# Reading a nanobody interface, mutation by mutation

The starting design is a nanobody (VHH) that sits against a largely helical face of its target, coenzyme PQQ synthesis protein D from Alphaproteobacteria. All structures and outcomes here are computed predictions that no experiment has checked.

Target sequence: MLSTDIPCLPRGVRLHHDRIRNAWVLLAPERAITLDAVGHAILNEVDGARSFGEITSVLADRYDAPQDQIQKDSAGFLDALRSRRFLDVSE

Starting nanobody: QLQLVESGGGLVQAGGSLRLSCTASGSTEAMGWFRQGPGKEREFVAVINKMMSTLYYVDSVKGRFTISRDNAKNTLYLQMNSLKSEDTAVYYCAALRSGTNEPLYWGKGTRVTVSS

The two are predicted to dock like this:
Amino acid sequence: MLSTDIPCLPRGVRLHHDRIRNAWVLLAPERAITLDAVGHAILNEVDGARSFGEITSVLADRYDAPQDQIQKDSAGFLDALRSRRFLDVSE
Amino acid sequence: QLQLVESGGGLVQAGGSLRLSCTASGSTEAMGWFRQGPGKEREFVAVINKMMSTLYYVDSVKGRFTISRDNAKNTLYLQMNSLKSEDTAVYYCAALRSGTNEPLYWGKGTRVTVSS
């Protein structure tokens, strides 16, 4: 994941609050991933328009956290979602 | 390739305290403690995530256990107070994927025995 990359949710993938389990999930047609609070916070900023650099700057400011750590953790999470086809990336 | 080494386990009387440590060979996104009691499956105990400074505990240890980390030493701690016999278990350090808490790496474990 590069700072200029623009992450987006693929068609048919959406962020969903499972009210029965009281958990956020990333839903696809035949599968889902349960998110923790960090995963929800990152994906809530993914809109298909902002770059990864812009997203991580917002998260670093909001959580008063080191920029490098936010970038590393978010890149690892989003890259894992990309490899599982839960996320698309354009440049 | 990440290695986790737990220490600090031992025998302690009920009501006592014990501090577990886990040293990681490199930087980690999220870390946590799990435990496996006799005849039981491995269960979640506590997790700490640096990104959001979030802490989560299983209900049975809330108010008695405190998770913390020293980022300069790549070391995770579990302070266990007011120990009970049901806390007897092998305690495992784990490195977790931030965002999903999926376990990525495990330590070999350290045994805690709480005598009554």

Numbering runs sequentially along each chain, without an antibody scheme, and residues belong to the binder unless marked as the target's.

M51 and M52 lie on a mostly hydrophobic patch that includes the target's V38, I42, L59, Y63 and I70. The binder's stretch from R97 to E102 meets the target's loop residue D36 and helix residues F77, A80 and R84. S27 hydrogen-bonds to target K72.

## 1. G99Q+T100S

The backbone of G99 hydrogen-bonds with target D36, and T100 rests on target F77. Would you expect G99Q+T100S to destabilise the complex?

Yes, it is likely much less stable, and no reliable binding arrangement emerges. Glutamine adds bulk at a close backbone contact, while serine removes a methyl group beside an aromatic ring. Either could be responsible.

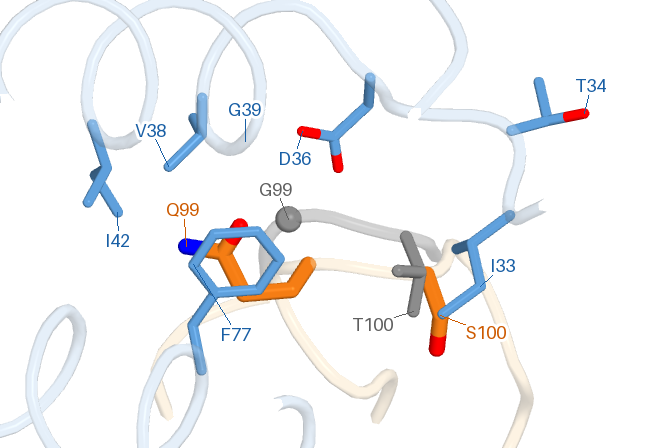
G99Q+T100S is overlaid on the starting pose near target D36 and F77, with old side chains gray, new ones orange and target residues blue. Throughout, dashed lines are the polar contacts of just the one model drawn; the text goes by what most predictions agree on, which may be fewer bonds.

## 2. G99L

This round changes only the glycine that bonds with target D36. Does G99L disrupt association with the target?

Yes, predicted association is severely disrupted, leaving the binder's position uncertain. Glycine fits tight spaces and adopts backbone angles that other residues resist, so leucine probably crowds the target or distorts the loop.

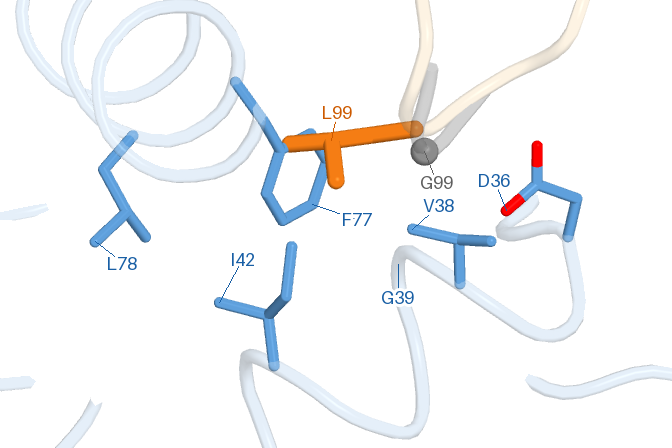
G99L is laid onto the starting pose beside target D36, V38, G39 and F77.

## 3. E29D+G99L

E29 lies against target D73, acid beside acid, while G99 pairs with target D36. Is binding diminished in the E29D+G99L variant?

Yes, predicted binding is greatly diminished, with no dependable pose. Aspartate shortens the side chain but keeps its charge, and it does not rescue G99L. Its own effect remains unknown.

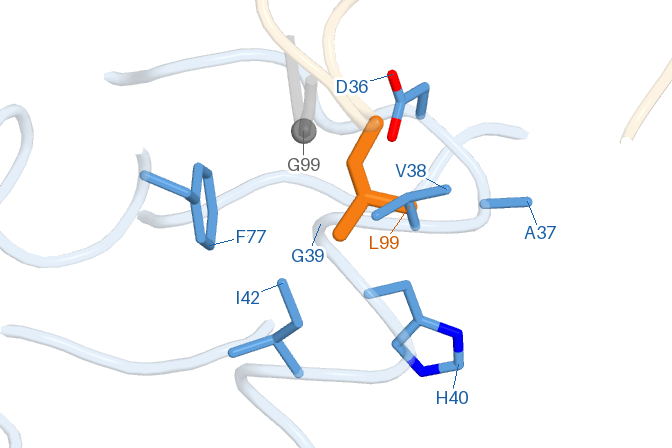
G99L is superimposed on the starting pose near target D36, G39 and I42.

## 4. M52V+E102Y

M52 touches the target's A37, V38, A41 and Y63, and E102 forms a salt bridge with target R84. Any binding penalty from M52V+E102Y?

Yes, a heavy one is predicted, and the binder cannot be placed reliably. Valine has less reach than methionine, and tyrosine cannot keep the charge pair. Either loss may matter.

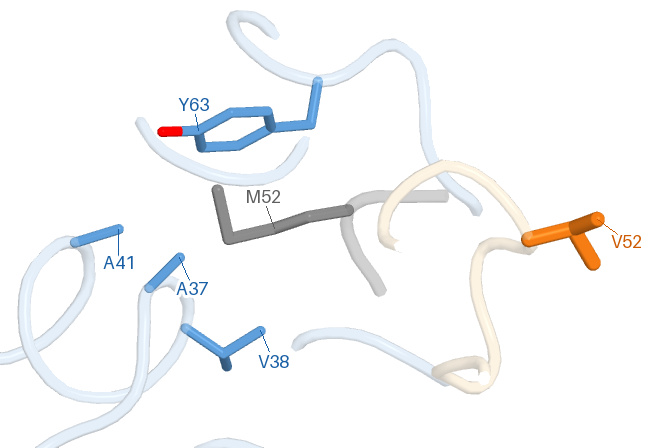
M52V is overlaid on the starting pose among target A37, V38, A41 and Y63.

## 5. K50L+R97P

K50 only grazes target Q69, while R97 leans on target A80. True or false: the K50L+R97P variant binds less tightly than the best design so far.

True; it is predicted to bind far less tightly, without a clear pose. Proline may bend the binding loop unfavourably, though the lysine replacement could also contribute.

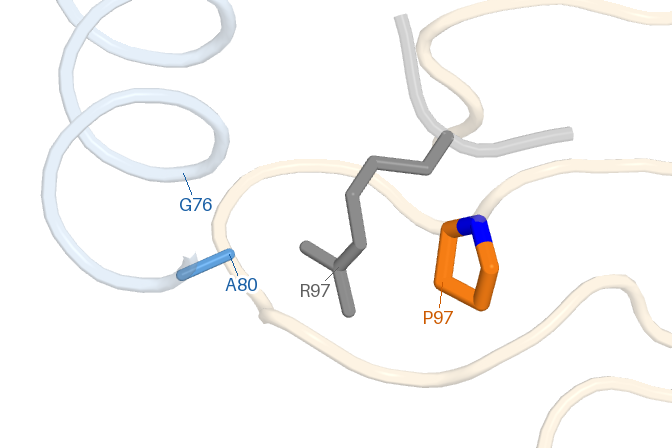
R97P is laid onto the starting pose next to target G76 and A80.

## 6. M51L+G99R

M51 nestles among the target's V38, I42, L59 and I70, and G99 holds target D36. Would you expect M51L+G99R to destabilise the complex?

Yes, it is likely strongly destabilised, and its geometry is unresolved. Given round 2, a large residue at position 99 is the natural suspect. The milder M51L cannot be judged in this company.

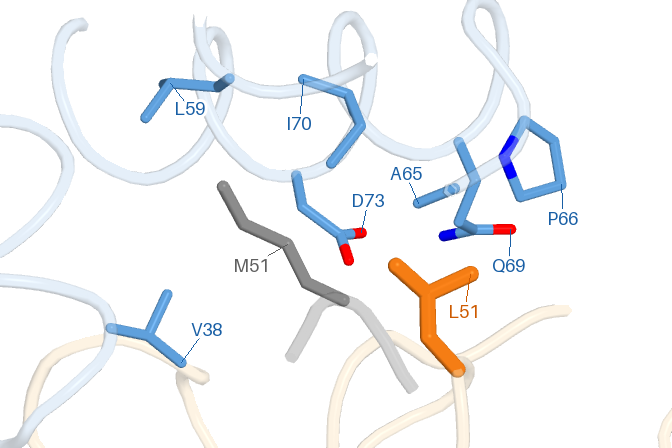
M51L is superimposed on the starting pose near target V38, L59 and I70.

## 7. R97Y+G99R

R97 meets the target's helix at A80, and G99 meets its loop at D36. Does R97Y+G99R disrupt association?

Yes, modelled association suffers badly, with no trustworthy placement. G99R has now fared poorly with two different partners, which points towards the glycine replacement without clearing the tyrosine.

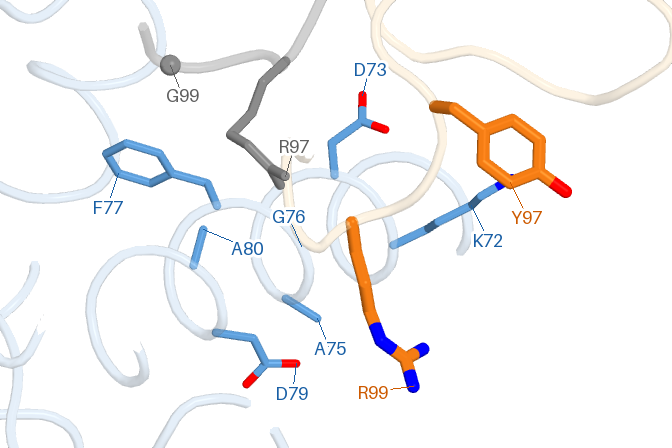
R97Y+G99R is overlaid on the starting pose beside target D73, G76, F77 and A80.

## 8. G99E+T100N

The original residues here contact target D36 and F77, respectively. Is binding diminished in the G99E+T100N variant?

Yes, predicted binding falls sharply and the pose is undetermined, so the starting design remains the best so far. Glutamate might repel target D36, but variants with neutral and positive residues here also fare badly. Losing glycine is the simpler explanation, with asparagine's share unknown.

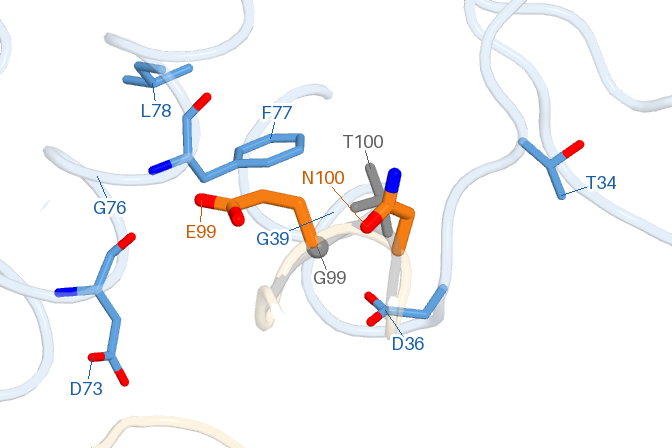
G99E+T100N is laid onto the starting pose near target D36, D73 and F77.

## 9. M52W+T100L

M52 covers the target's A37, V38, A41 and Y63, while T100 sits against target F77. Any binding penalty from M52W+T100L?

None; the prediction is a large bonus, and both mutations carry forward. W52 contacts the target's V38, I42, L59, Y63 and I70 and hydrogen-bonds to its D73. L100 keeps the contact with target F77. Nearby, M51 trades target V38 for target A65 and Q69, and S98 gains a hydrogen bond to target D73.

Tryptophan offers a broad nonpolar ring with one hydrogen-bond donor, which plausibly suits a greasy patch edged by an acid. Leucine may also match the target's phenyl ring better than polar threonine does. The credit belongs to the pair.

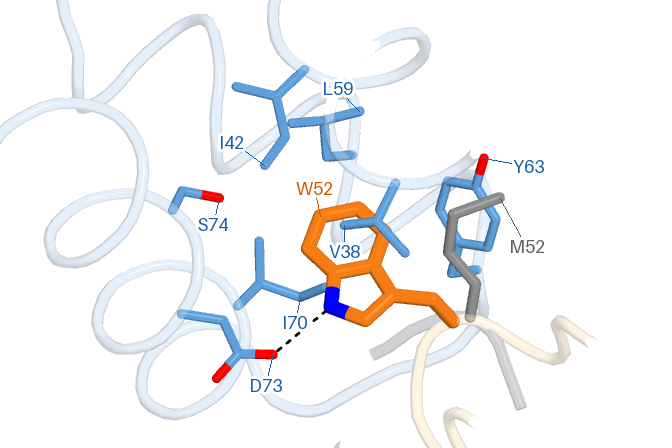
M52W is shown with target V38, I42, L59, Y63, I70 and D73.

## 10. N49Q

N49 now only brushes target V38 and D73. True or false: the N49Q variant binds less tightly than the best design so far.

True; computed binding is far weaker, with no convincing pose. Such light contacts do not explain the loss. Glutamine keeps the amide but adds a carbon, so length may be the problem.

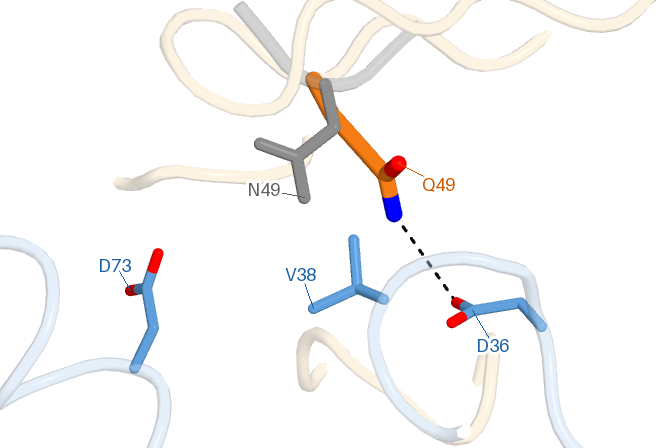
N49Q is shown near target D36, V38 and D73.

## 11. N101I

N101 rests against target D36. Would you expect N101I to destabilise the complex?

No, the complex is likely stabilised, and the mutation is kept. I101 touches target T34 as well as D36 and forms a backbone-to-backbone hydrogen bond with that threonine. Beta-branched isoleucine favours an extended backbone, which may help it pair with the target's strand. Elsewhere, N49 gains a hydrogen bond to target D36, while R97 loses one to the backbone of target G76.

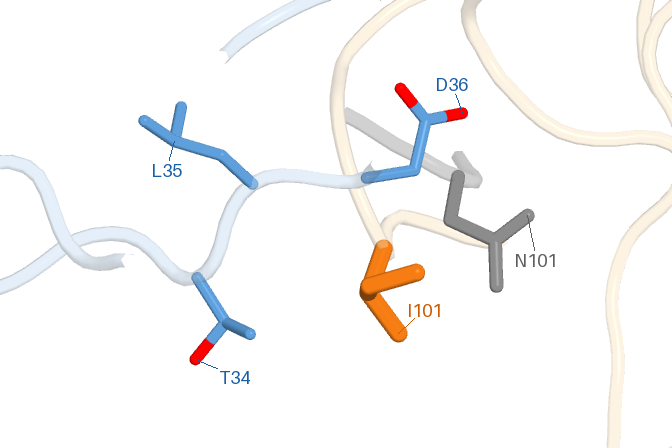
N101I appears alongside target T34, L35 and D36.

## 12. G99F+I101H

G99 and I101 pair with the target's backbone at D36 and T34. Does G99F+I101H disrupt association?

Yes, predicted association is severely disrupted, and no pose can be trusted. Phenylalanine fits the pattern of poorly tolerated side chains at position 99, although histidine may also undo the isoleucine's packing.

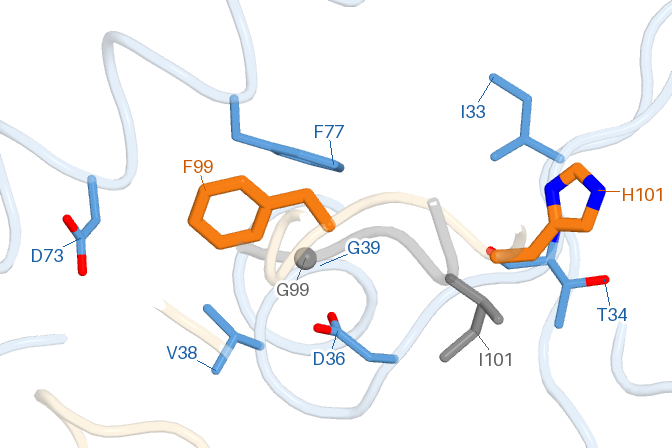
G99F+I101H is shown near target T34, D36, G39 and F77.

## 13. Y56R

Y56 lies against target D36 and hydrogen-bonds to the backbone of target N22. Is binding diminished in the Y56R variant?

Yes, it is predicted to be greatly diminished. R56 merely skims target R21 and A23, and the binder's D59 also loses its hydrogen bond and packing with target N22. Arginine might seem a good partner for the target's aspartate, but no salt bridge forms. The rigid tyrosine probably supports this whole edge of the interface.

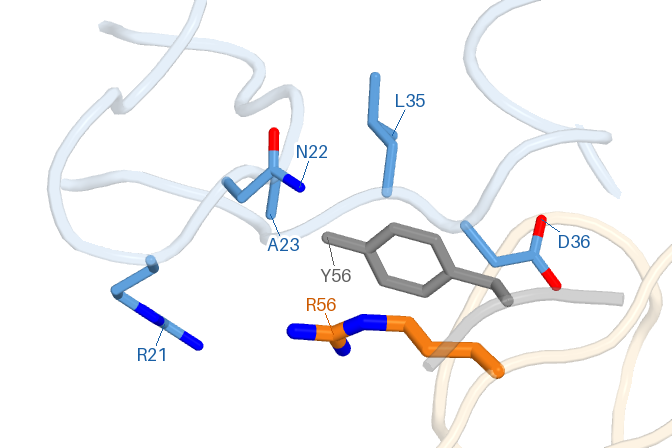
Y56R appears with target R21, N22, A23 and D36.

## 14. N49E

In the best design so far, N49 hydrogen-bonds to target D36 and touches target V38. Any binding penalty from N49E?

Yes, a penalty is predicted. E49 still touches target V38 but puts a negative charge near target D36, and S98 loses its bond to target D73. Repulsion may contribute, yet neutral glutamine also fares badly in round 10, so extra length is the likelier shared problem.

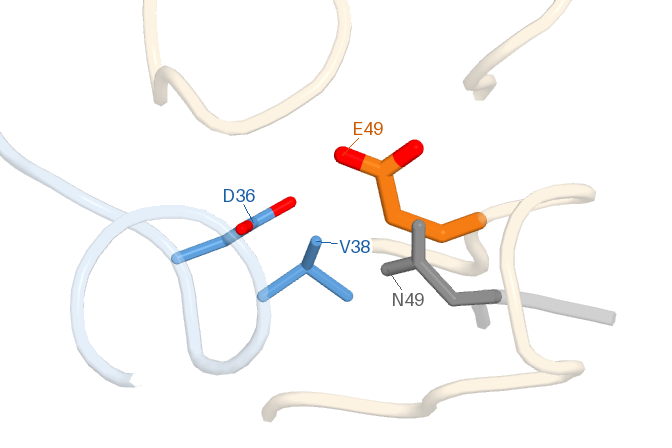
N49E is shown beside target D36 and V38.

## 15. R97I

R97 rests on target A80, close to the similarly charged target R84. True or false: the R97I variant binds less tightly than the best design so far.

True; it is expected to bind less tightly. The like-charge pairing disappears, but I97 hardly reaches either residue. The hydrogen bonds from S98 to target D73 and from I101 to target T34 also vanish. Arginine's long side chain may help seat the loop, outweighing any repulsion.

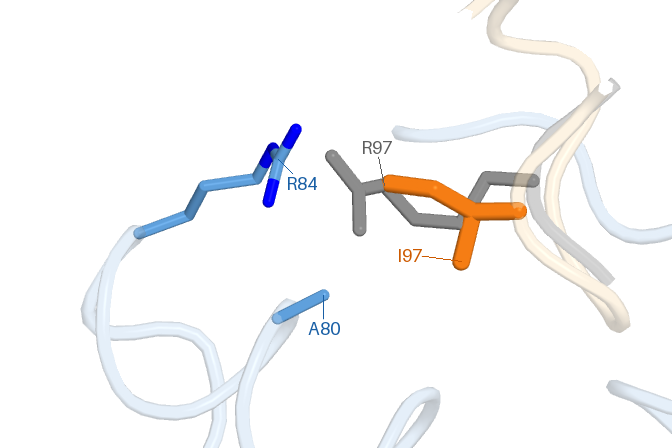
R97I is shown near target A80 and R84.

## 16. M51L+T54S

M51 now contacts the target's Q69, I70 and D73, and T54 touches target A37. Would you expect M51L+T54S to destabilise the complex?

No, the complex is likely stabilised, and both mutations stay. L51 keeps the same three partners, while S54 makes little contact. Y56 gains contact with target A37 and I101 with target L35. E29 no longer sits close to the like charge of target D73, although N49 loses its bond to target D36.

Less flexible leucine or smaller serine may let the binder settle more closely, but this round cannot separate them.

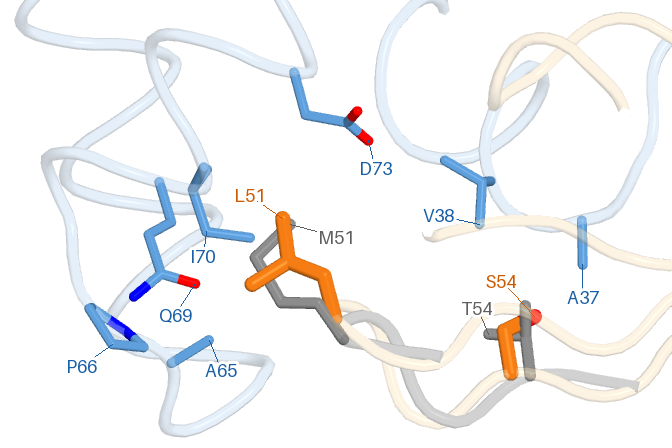
M51L+T54S is shown with target A37, V38, Q69, I70 and D73.

## What this target wants from a binder

The best design overall carries M51L+M52W+T54S+T100L+N101I and is predicted to bind far better than the start, with a confidently modelled interface.

Final nanobody: QLQLVESGGGLVQAGGSLRLSCTASGSTEAMGWFRQGPGKEREFVAVINKLWSSLYYVDSVKGRFTISRDNAKNTLYLQMNSLKSEDTAVYYCAALRSGLIEPLYWGKGTRVTVSS

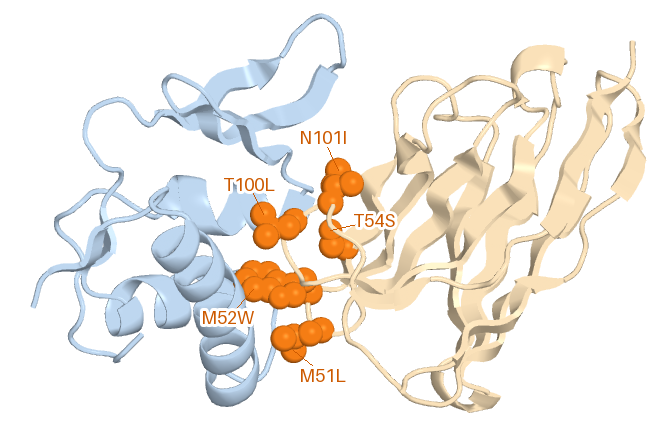
The whole final complex shows the target in pale blue and the binder in pale orange, with side chains that differ from the start as orange spheres.

The predictions favour hydrophobic coverage of the target's helices: a large aromatic at position 52 that can also hydrogen-bond to target D73, with leucines at 51 and 100 against target I70 and F77. Each of these, like the small S54, is supported only as half of a pair of mutations.

Along the target's T34 to D36, they favour backbone pairing through glycine at 99 and branched, nonpolar isoleucine at 101. Around this core, the preferred design keeps a short amide at 49, tyrosine at 56, a long arginine at 97, the S98 hydrogen bond to target D73 and the E102 salt bridge to target R84.

The predictions argue against replacing G99, lengthening N49, or trading the packing of Y56 or R97 for a charge arrangement that merely looks better on paper.